# Reading the interface of a minibinder for Gem-associated protein 6

The target is Gem (nuclear organelle) associated protein 6 from Saprolegniaceae, possibly a single domain of it: MAAHAVYVAHADLVGAAVVLRQTNMSFLRGALFSLDPENGVAVLLTLDDEATAVQSRAVMGHAIAAIEEDADGGVDIAALRAWVDARGQSKRFELHEAALPALQAFLTSRCIETTMGAENQLLVFGGAATISPPYDAYAISCQNDFVAQRLKGLLHEWEATT

The starting design is a 76-residue minibinder: GSIRTFEFEDPDLFPGIPFIIEFGEDEEDYDELIAEVAEVWVDDLLMPNKSEEEREEFREELAELMSEALEEFLNQ

The predicted pose of the binder on its target:
């Protein structure tokens, strides 16, 4: 699966307990700490029972068959987030969890109207372009290269001001 | 497909924290694999609040260490 397709399909699960199915039909459980938009690497974190050690598991994009939310997962997301925050690794989580209202305000300030489409897609330019969770430059879908480049430039500008 | 599991630990850099990589057996470019994983670990997990220059130095160091350990793993 191409790295961009993995990112767009699963980026909304970053920060959640997940079950990751590998291409050999095995399953991994953990918190999806990050999912890289360029190379498709997923990082899963788990804590031991006493929350004193963290195992970091990088799953290469070509080894991923599916990622699904683990609603009954035994992973303590609050403890993992506290552990990560203590080590200063929370920037990507903050972007995924709080970006949408700030992004819409930024685009409105540039006179670009947005509406919400299916699956939390942000529709831009009357639907000619969409921005999917986590609403960064890598999550743009648009057939027109000039429009896509304009929108990427705007997202990079927004990231620089936030 | 077949999946290989490589475990790497550096007690000086990250004592008690094993780094585990899951990759397909048909992987052809281990240098690229190492570079991609080192980038994600350094940028997202280990040094998100450091300068790009500091991250680049650590990415190179981590990649070199992982490359040595991976070579030993592959030659078993």
């Amino acid at each position: 699966m191409a790295a961009h397709a993995v990112y767009v399909a699963h980026a909304d699960l970053v920060g959640a307990a997940v079950v990751l199915r590998q291409t050999n039909m095995s399953f991994l459980r953990g918190a999806l700490f990050s999912l890289d938009p360029e190379n498709g690497v997923a990082v899963l974190l788990t804590l031991d029972d006493e929350a004193t050690a963290v195992q970091s598991r990088a799953v290469m994009g070509h080894a991923i068959a599916a990622i699904e939310e683990d609603a009954d997962g035994g992973v303590d997301i609050a403890a993992l987030r506290a552990w990560v925050d203590a080590r200063g690794q929370s920037k990507r989580f903050e972007l995924h969890e709080a970006a949408l209202p700030a992004l819409q305000a930024f685009l409105t300030s540039r006179c670009i109207e947005t509406t919400m489409g299916a699956e939390n897609q942000l529709l831009v330019f009357g639907g000619a372009a969409t921005i999917s969770p986590p609403y960064d430059a890598y999550a743009i879908s648009c057939q027109n290269d000039f429009v896509a480049q304009r929108l990427k430039g705007l997202l990079h500008e927004w990231e620089a001001t936030t | 497909g077949s999946i290989r599991t490589f475990e790497f630990e550096d007690p000086d850099l990250f004592p008690g924290i094993p780094f585990i990589i899951e990759f397909g057996e048909d992987e052809e470019d281990y240098d690229e694999l190492i570079a991609e994983v080192a980038e994600v670990w350094v940028d997202d997990l280990l040094m998100p609040n450091k300068s790009e220059e500091e991250r680049e130095e650590f990415r190179e160091e981590l990649a070199e260490l992982m490359s040595e350990a991976l070579e030993e793993f592959l030659n078993q």

The site centres on a target strand running from A53 to V59, followed by M60 and H62. The binder's second strand pairs with it through backbone hydrogen bonds, while its first helix lies across a neighbouring patch that includes target F33, S34, D36, V41 and V43.

All structures and binding outcomes here come from computation, and none has been measured. Each design adds mutations to the running best, initially the starting design. Mutations always refer to the binder, and target residues are labelled as such.

## 1. F8Y, F23Y and D44N

The variant carrying F8Y, F23Y and D44N loses predicted strength against the running best. Position 8 has no steady target contact either way, and Y23 lies against target M60 as F23 did. On the first helix, N44 keeps the hydrogen bond to target S34 and also reaches target F33 and R92, but gives up the negative charge. The contacts do not explain the loss, and the mutations are dropped.

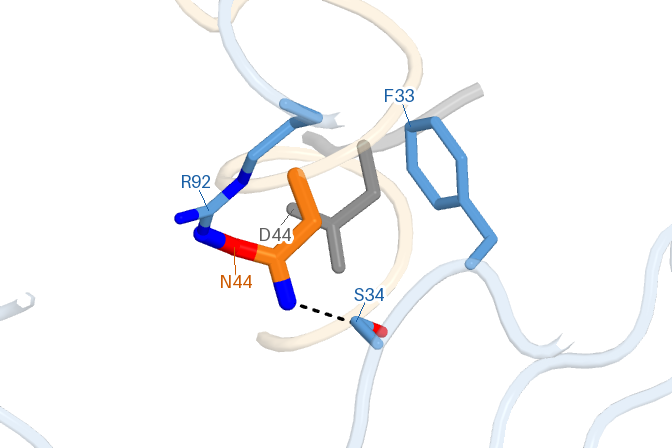
D44N beside target F33, S34 and R92, with the old side chain gray, the new one orange and target residues blue. The close-ups each come from a single predicted structure, whose polar contacts are dashed; the text counts only contacts that most of the models share.

## 2. E36D and V40Q

The predicted verdict on E36D with V40Q is neutral for binding. Both sit on the first helix. The shorter D36 still touches target N39, while Q40 retains valine's contacts and adds hydrogen bonds to target S34 and the backbone of target V41. New hydrogen bonds may only repay the cost of taking a polar group out of water. Neither mutation is kept.

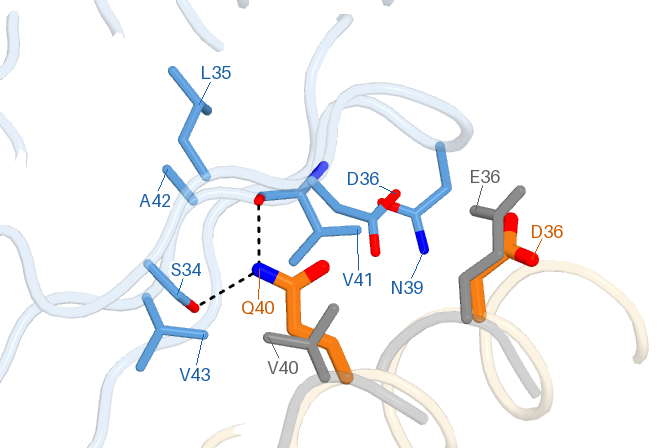
V40Q and E36D with target residues including S34, D36, N39, V41 and V43.

## 3. G24M and L46A

The computed binding call for G24M with L46A is a large loss. G24, at the end of the second strand, makes a backbone hydrogen bond to target H62. M24 replaces this with packing against target H62 and A63, and the binder loses other strand contacts with target S56 and M60. Position 46 only grazes target Q89 before and after. A bulky residue at 24 may pry the strands apart, although L46A could contribute. Both are discarded.

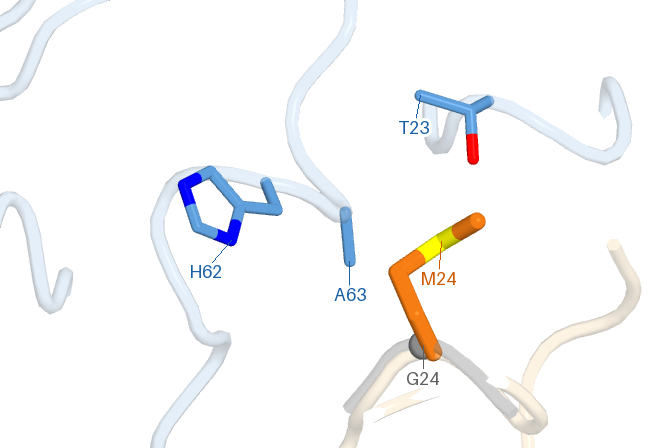
G24M next to target T23, H62 and A63.

## 4. I20W and E22D

Should I20W and E22D be adopted, the target is expected to be held more weakly. On the pairing strand, W20 reproduces isoleucine's contacts. D22 keeps the salt bridge to target R57 but no longer reaches target L28. The binder shifts, losing backbone hydrogen bonds from P18 and G24. Either the larger ring or the shorter acid might unsettle the pairing, and neither is retained.

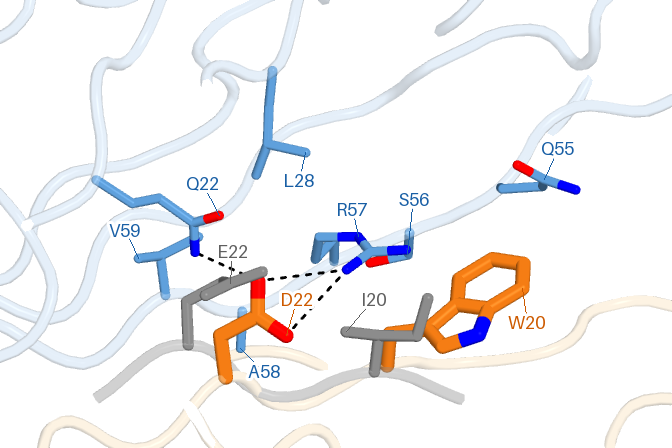
E22D and I20W with target Q22, L28 and the strand from Q55 to V59.

## 5. I3T, E22R and N49V

Relative to the running best, I3T, E22R and N49V make the predicted interaction much weaker. The variant cannot be placed reliably on the target, so its contacts are unknown. Previously, I3 on the first strand nestled against target Q22, N24 and A63, E22 paired with target R57, and loop residue N49 had no steady partner. An arginine facing another arginine is a plausible source of repulsion, but that mutation is not isolated. The starting design stays.

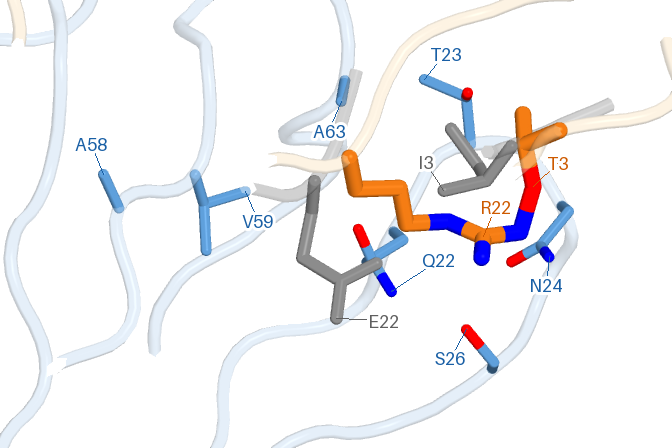
E22R and I3T near target Q22, N24, V59 and A63, with the variant laid onto the earlier design's pose.

## 6. P18T and E36D

P18T with E36D seems, in the model, to enhance affinity. Proline has no backbone NH to donate. T18 does, and it hydrogen-bonds to the backbone of target V54 as well as S56, while binder G16 also pairs with target V54. D36 adds a backbone hydrogen bond to target N39. Since E36D brought no gain in design 2, the extended strand pairing is the likelier cause. Both mutations enter the running best.

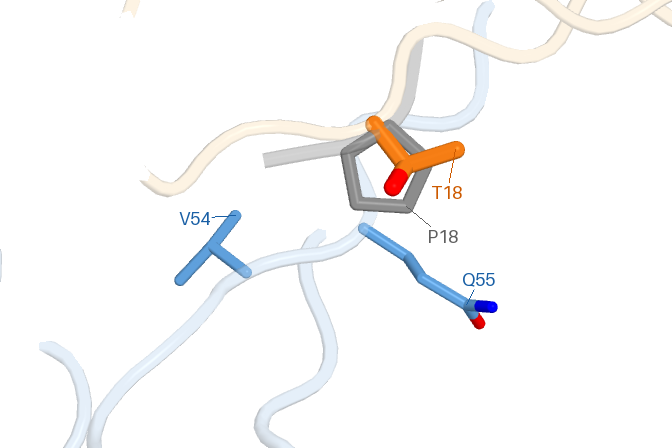
P18T beside target V54 and Q55, with the old binder laid onto the new pose.

## 7. V37R and D43F

The V37R and D43F variant loses a great deal of predicted strength against the running best. V37 on the first helix rests against target A58 and M60. R37 abandons both for a salt bridge with target D36, the binder moves, and V40 loses its packing. Position 43 has no steady contact in either form. A long, charged side chain probably fits this snug, nonpolar spot poorly. Neither mutation goes forward.

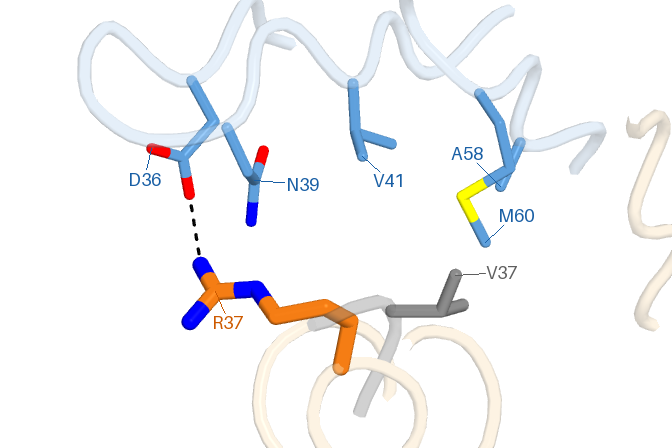
V37R among target D36, N39, V41, A58 and M60.

## 8. S2N and L13R

For S2N with L13R, the computed verdict is neutral. Both are loop positions without lasting target contacts before or after, so an unchanged prediction is unsurprising. The running best stands.

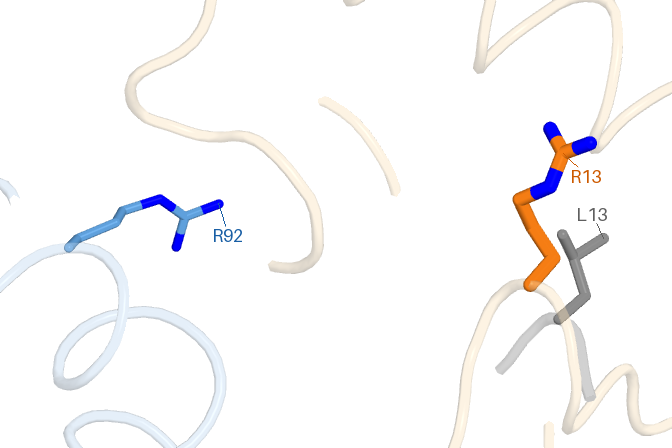
L13R shown with target R92.

## 9. I3K, T18A and E22Q

The predicted binding call for I3K, T18A and E22Q is a loss. K3 gives up all of isoleucine's packing. A18 preserves threonine's contacts, consistent with the backbone doing the work there. Q22 trades the salt bridge to target R57 for a hydrogen bond and loses its backbone pairing with target M60. Positions 3 and 22 are therefore both suspects, and all three mutations are dropped.

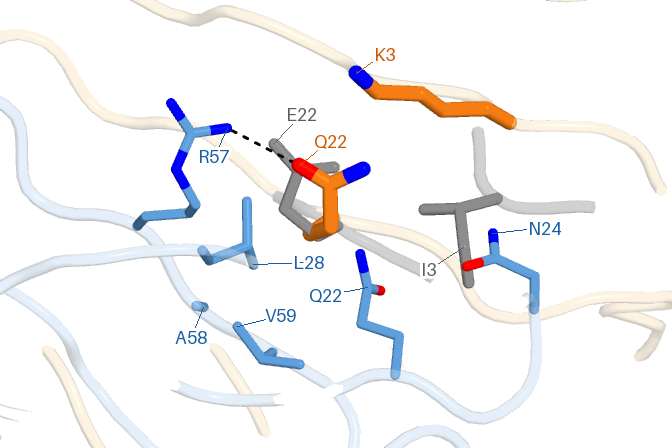
E22Q and I3K near target Q22, N24, L28 and R57, with the old binder laid onto the new pose.

## 10. L13Y and V37I

With L13Y and V37I adopted, the target is expected to be held more weakly. Y13 makes no steady contact, and I37 touches target A58 and M60 just as valine does, so the contacts offer no explanation. Together with design 7, the result suggests limited room at position 37. The pair is not kept.

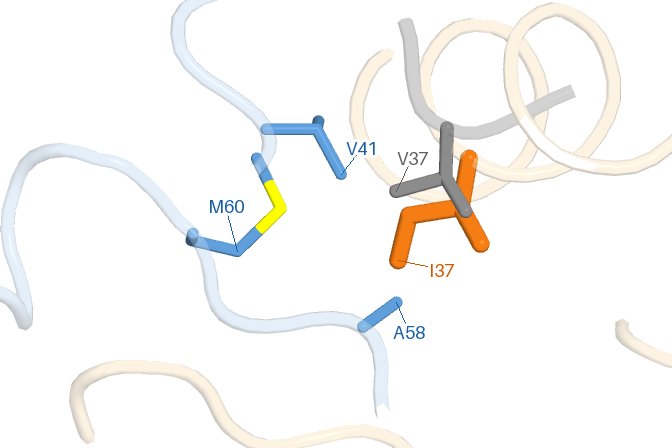
V37I beside target V41, A58 and M60.

## 11. L13A, L33F and W41N

Relative to the running best, L13A, L33F and W41N make the modelled interaction neither stronger nor weaker. Position 13 remains without a partner. On the first helix, F33 adds target V41 to its contact with target M60, while N41 keeps tryptophan's hydrogen bond to target S56 but loses its packing. The binder shifts, and gains may offset losses, so this does not show that W41 is dispensable. Nothing is carried forward.

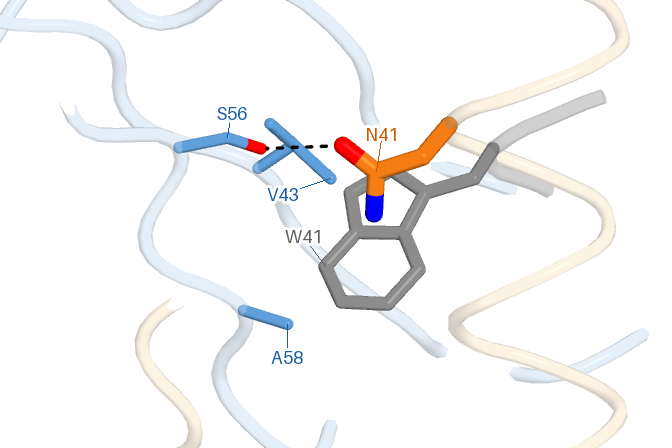
W41N with target V43, S56 and A58.

## 12. E9V, E27Y and N49W

Together, E9V, E27Y and N49W seem to enhance predicted affinity. All three are in loops, and positions 9 and 49 have no steady contacts before or after. E27 only brushes target H62, whereas Y27 settles against both target M60 and H62. An aromatic ring suits methionine and histidine neighbours, making E27Y the most plausible contributor, though it is not tested alone. All three join the running best.

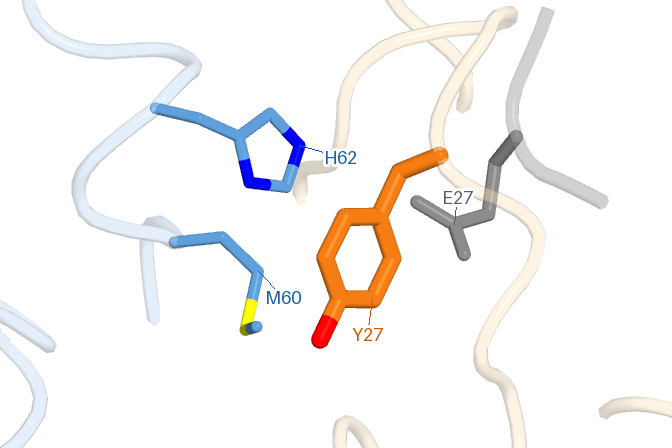
E27Y beside target M60 and H62.

## 13. F19L, F23Y and V37A

The variant with F19L, F23Y and V37A keeps the predicted strength of the running best. Strand position 19 only skims target S56 either way, and Y23 still covers target M60, although Y27 loses that contact. A37 makes lighter contact with target A58 than valine does. Shrinking position 37 thus appears easier to tolerate than enlarging it, and F23Y looks a less likely culprit for design 1. The running best is unchanged.

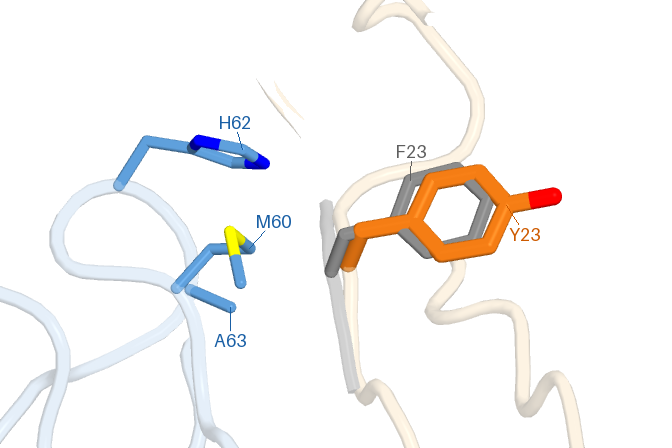
F23Y with target M60, H62 and A63.

## 14. F23V and D43K

The predicted verdict on F23V with D43K is destabilizing for binding. V23 still touches target M60, but Y27 no longer does. On the helix, K43 forms a salt bridge to target D36 where aspartate had no partner. Valine may cover the methionine less well than a ring, and an exposed salt bridge often contributes little. Both mutations are set aside.

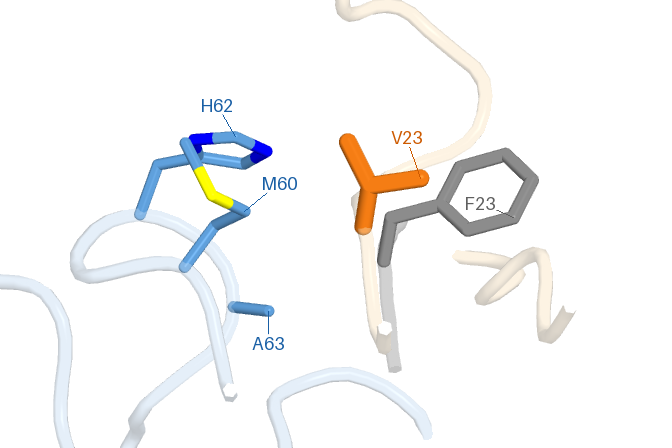
F23V next to target M60, H62 and A63.

## 15. G1S, L33M and E71K

The computed binding call for G1S, L33M and E71K is no change. The N-terminal residue stays at the fringe of target T23 and N24, and position 71 on the second helix has no steady contact. M33 meets target M60 as leucine does, one flexible hydrophobic residue replacing another. Elsewhere, a little packing is gained and a salt bridge between binder D44 and target R92 is lost. None is adopted.

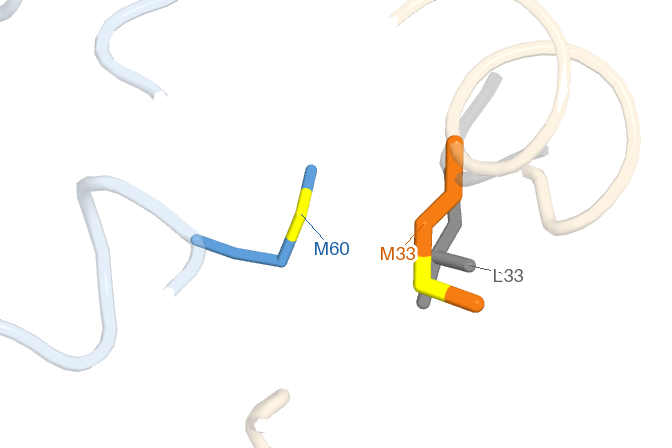
L33M beside target M60.

## 16. D12E and N75A

Should D12E and N75A be adopted, the target is expected to be held about equally tightly. Neither the loop position nor the one near the end of the second helix engages the target steadily, before or after. The running best remains.

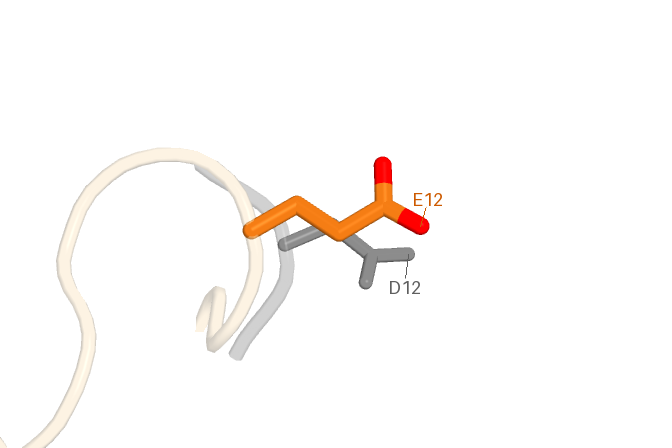
D12E, with no target residue close enough to be drawn.

## 17. L33I and D44L

Relative to the running best, L33I with D44L makes the predicted interaction weaker. I33 still contacts target M60, though Y27 loses it. D44 offers a hydrogen bond to target S34 and a salt bridge to target R92, and L44 exchanges both for packing against target F33 and L45. As in design 1, removing this acid accompanies a loss, suggesting that its charge matters. Both mutations are dropped.

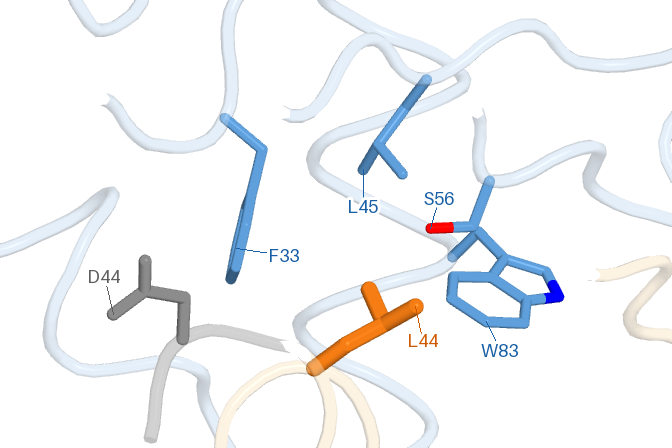
D44L with target F33, L45, S56 and W83, with the old binder laid onto the new pose.

## The final design

The overall best is design 12, carrying E9V, P18T, E27Y, E36D and N49W. It is predicted to bind far better than the start, and its interface is modelled with confidence.

Its sequence is: GSIRTFEFVDPDLFPGITFIIEFGEDYEDYDELIADVAEVWVDDLLMPWKSEEEREEFREELAELMSEALEEFLNQ

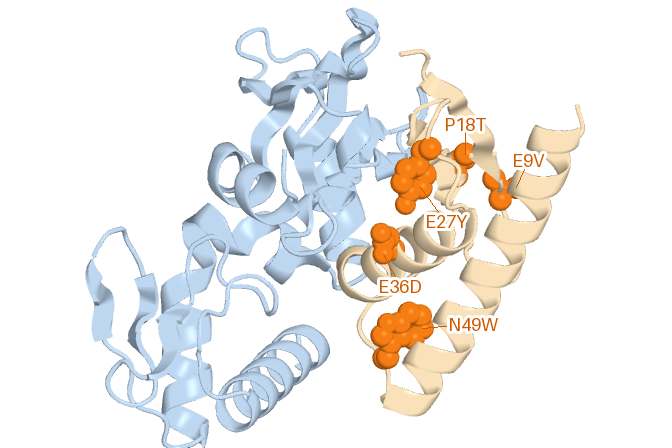
The whole final complex, with the target pale blue, the binder pale orange and the side chains that differ from the start as orange spheres.

## What this target wants from a binder

The predictions favor a binder strand that pairs with target V54, S56, A58 and M60. That means a free backbone NH at position 18, with I20 alongside target Q55 and R57 and glycine at 24 beside target H62. Glutamate at 22 offers both the reach to meet target L28 and the charge to pair with target R57, and every design replacing it fares worse.

Around target M60, the predictions favor aromatic rings at binder positions 23 and 27 and a hydrophobic residue at 33. Isoleucine at 3 supplies packing against target Q22, N24 and A63. On the helix, position 37 appears to need a small nonpolar residue, V40 and W41 cover target V41 and A58, and aspartate at 44 suits target S34 and R92.

The predictions argue against proline at 18, bulk at 24 or 37, a positive charge at 3 or 22, and removing the acid at 44. Extra polar contacts at 40 or 43 bring no evident benefit. Because every design combines mutations, each of these preferences remains an inference.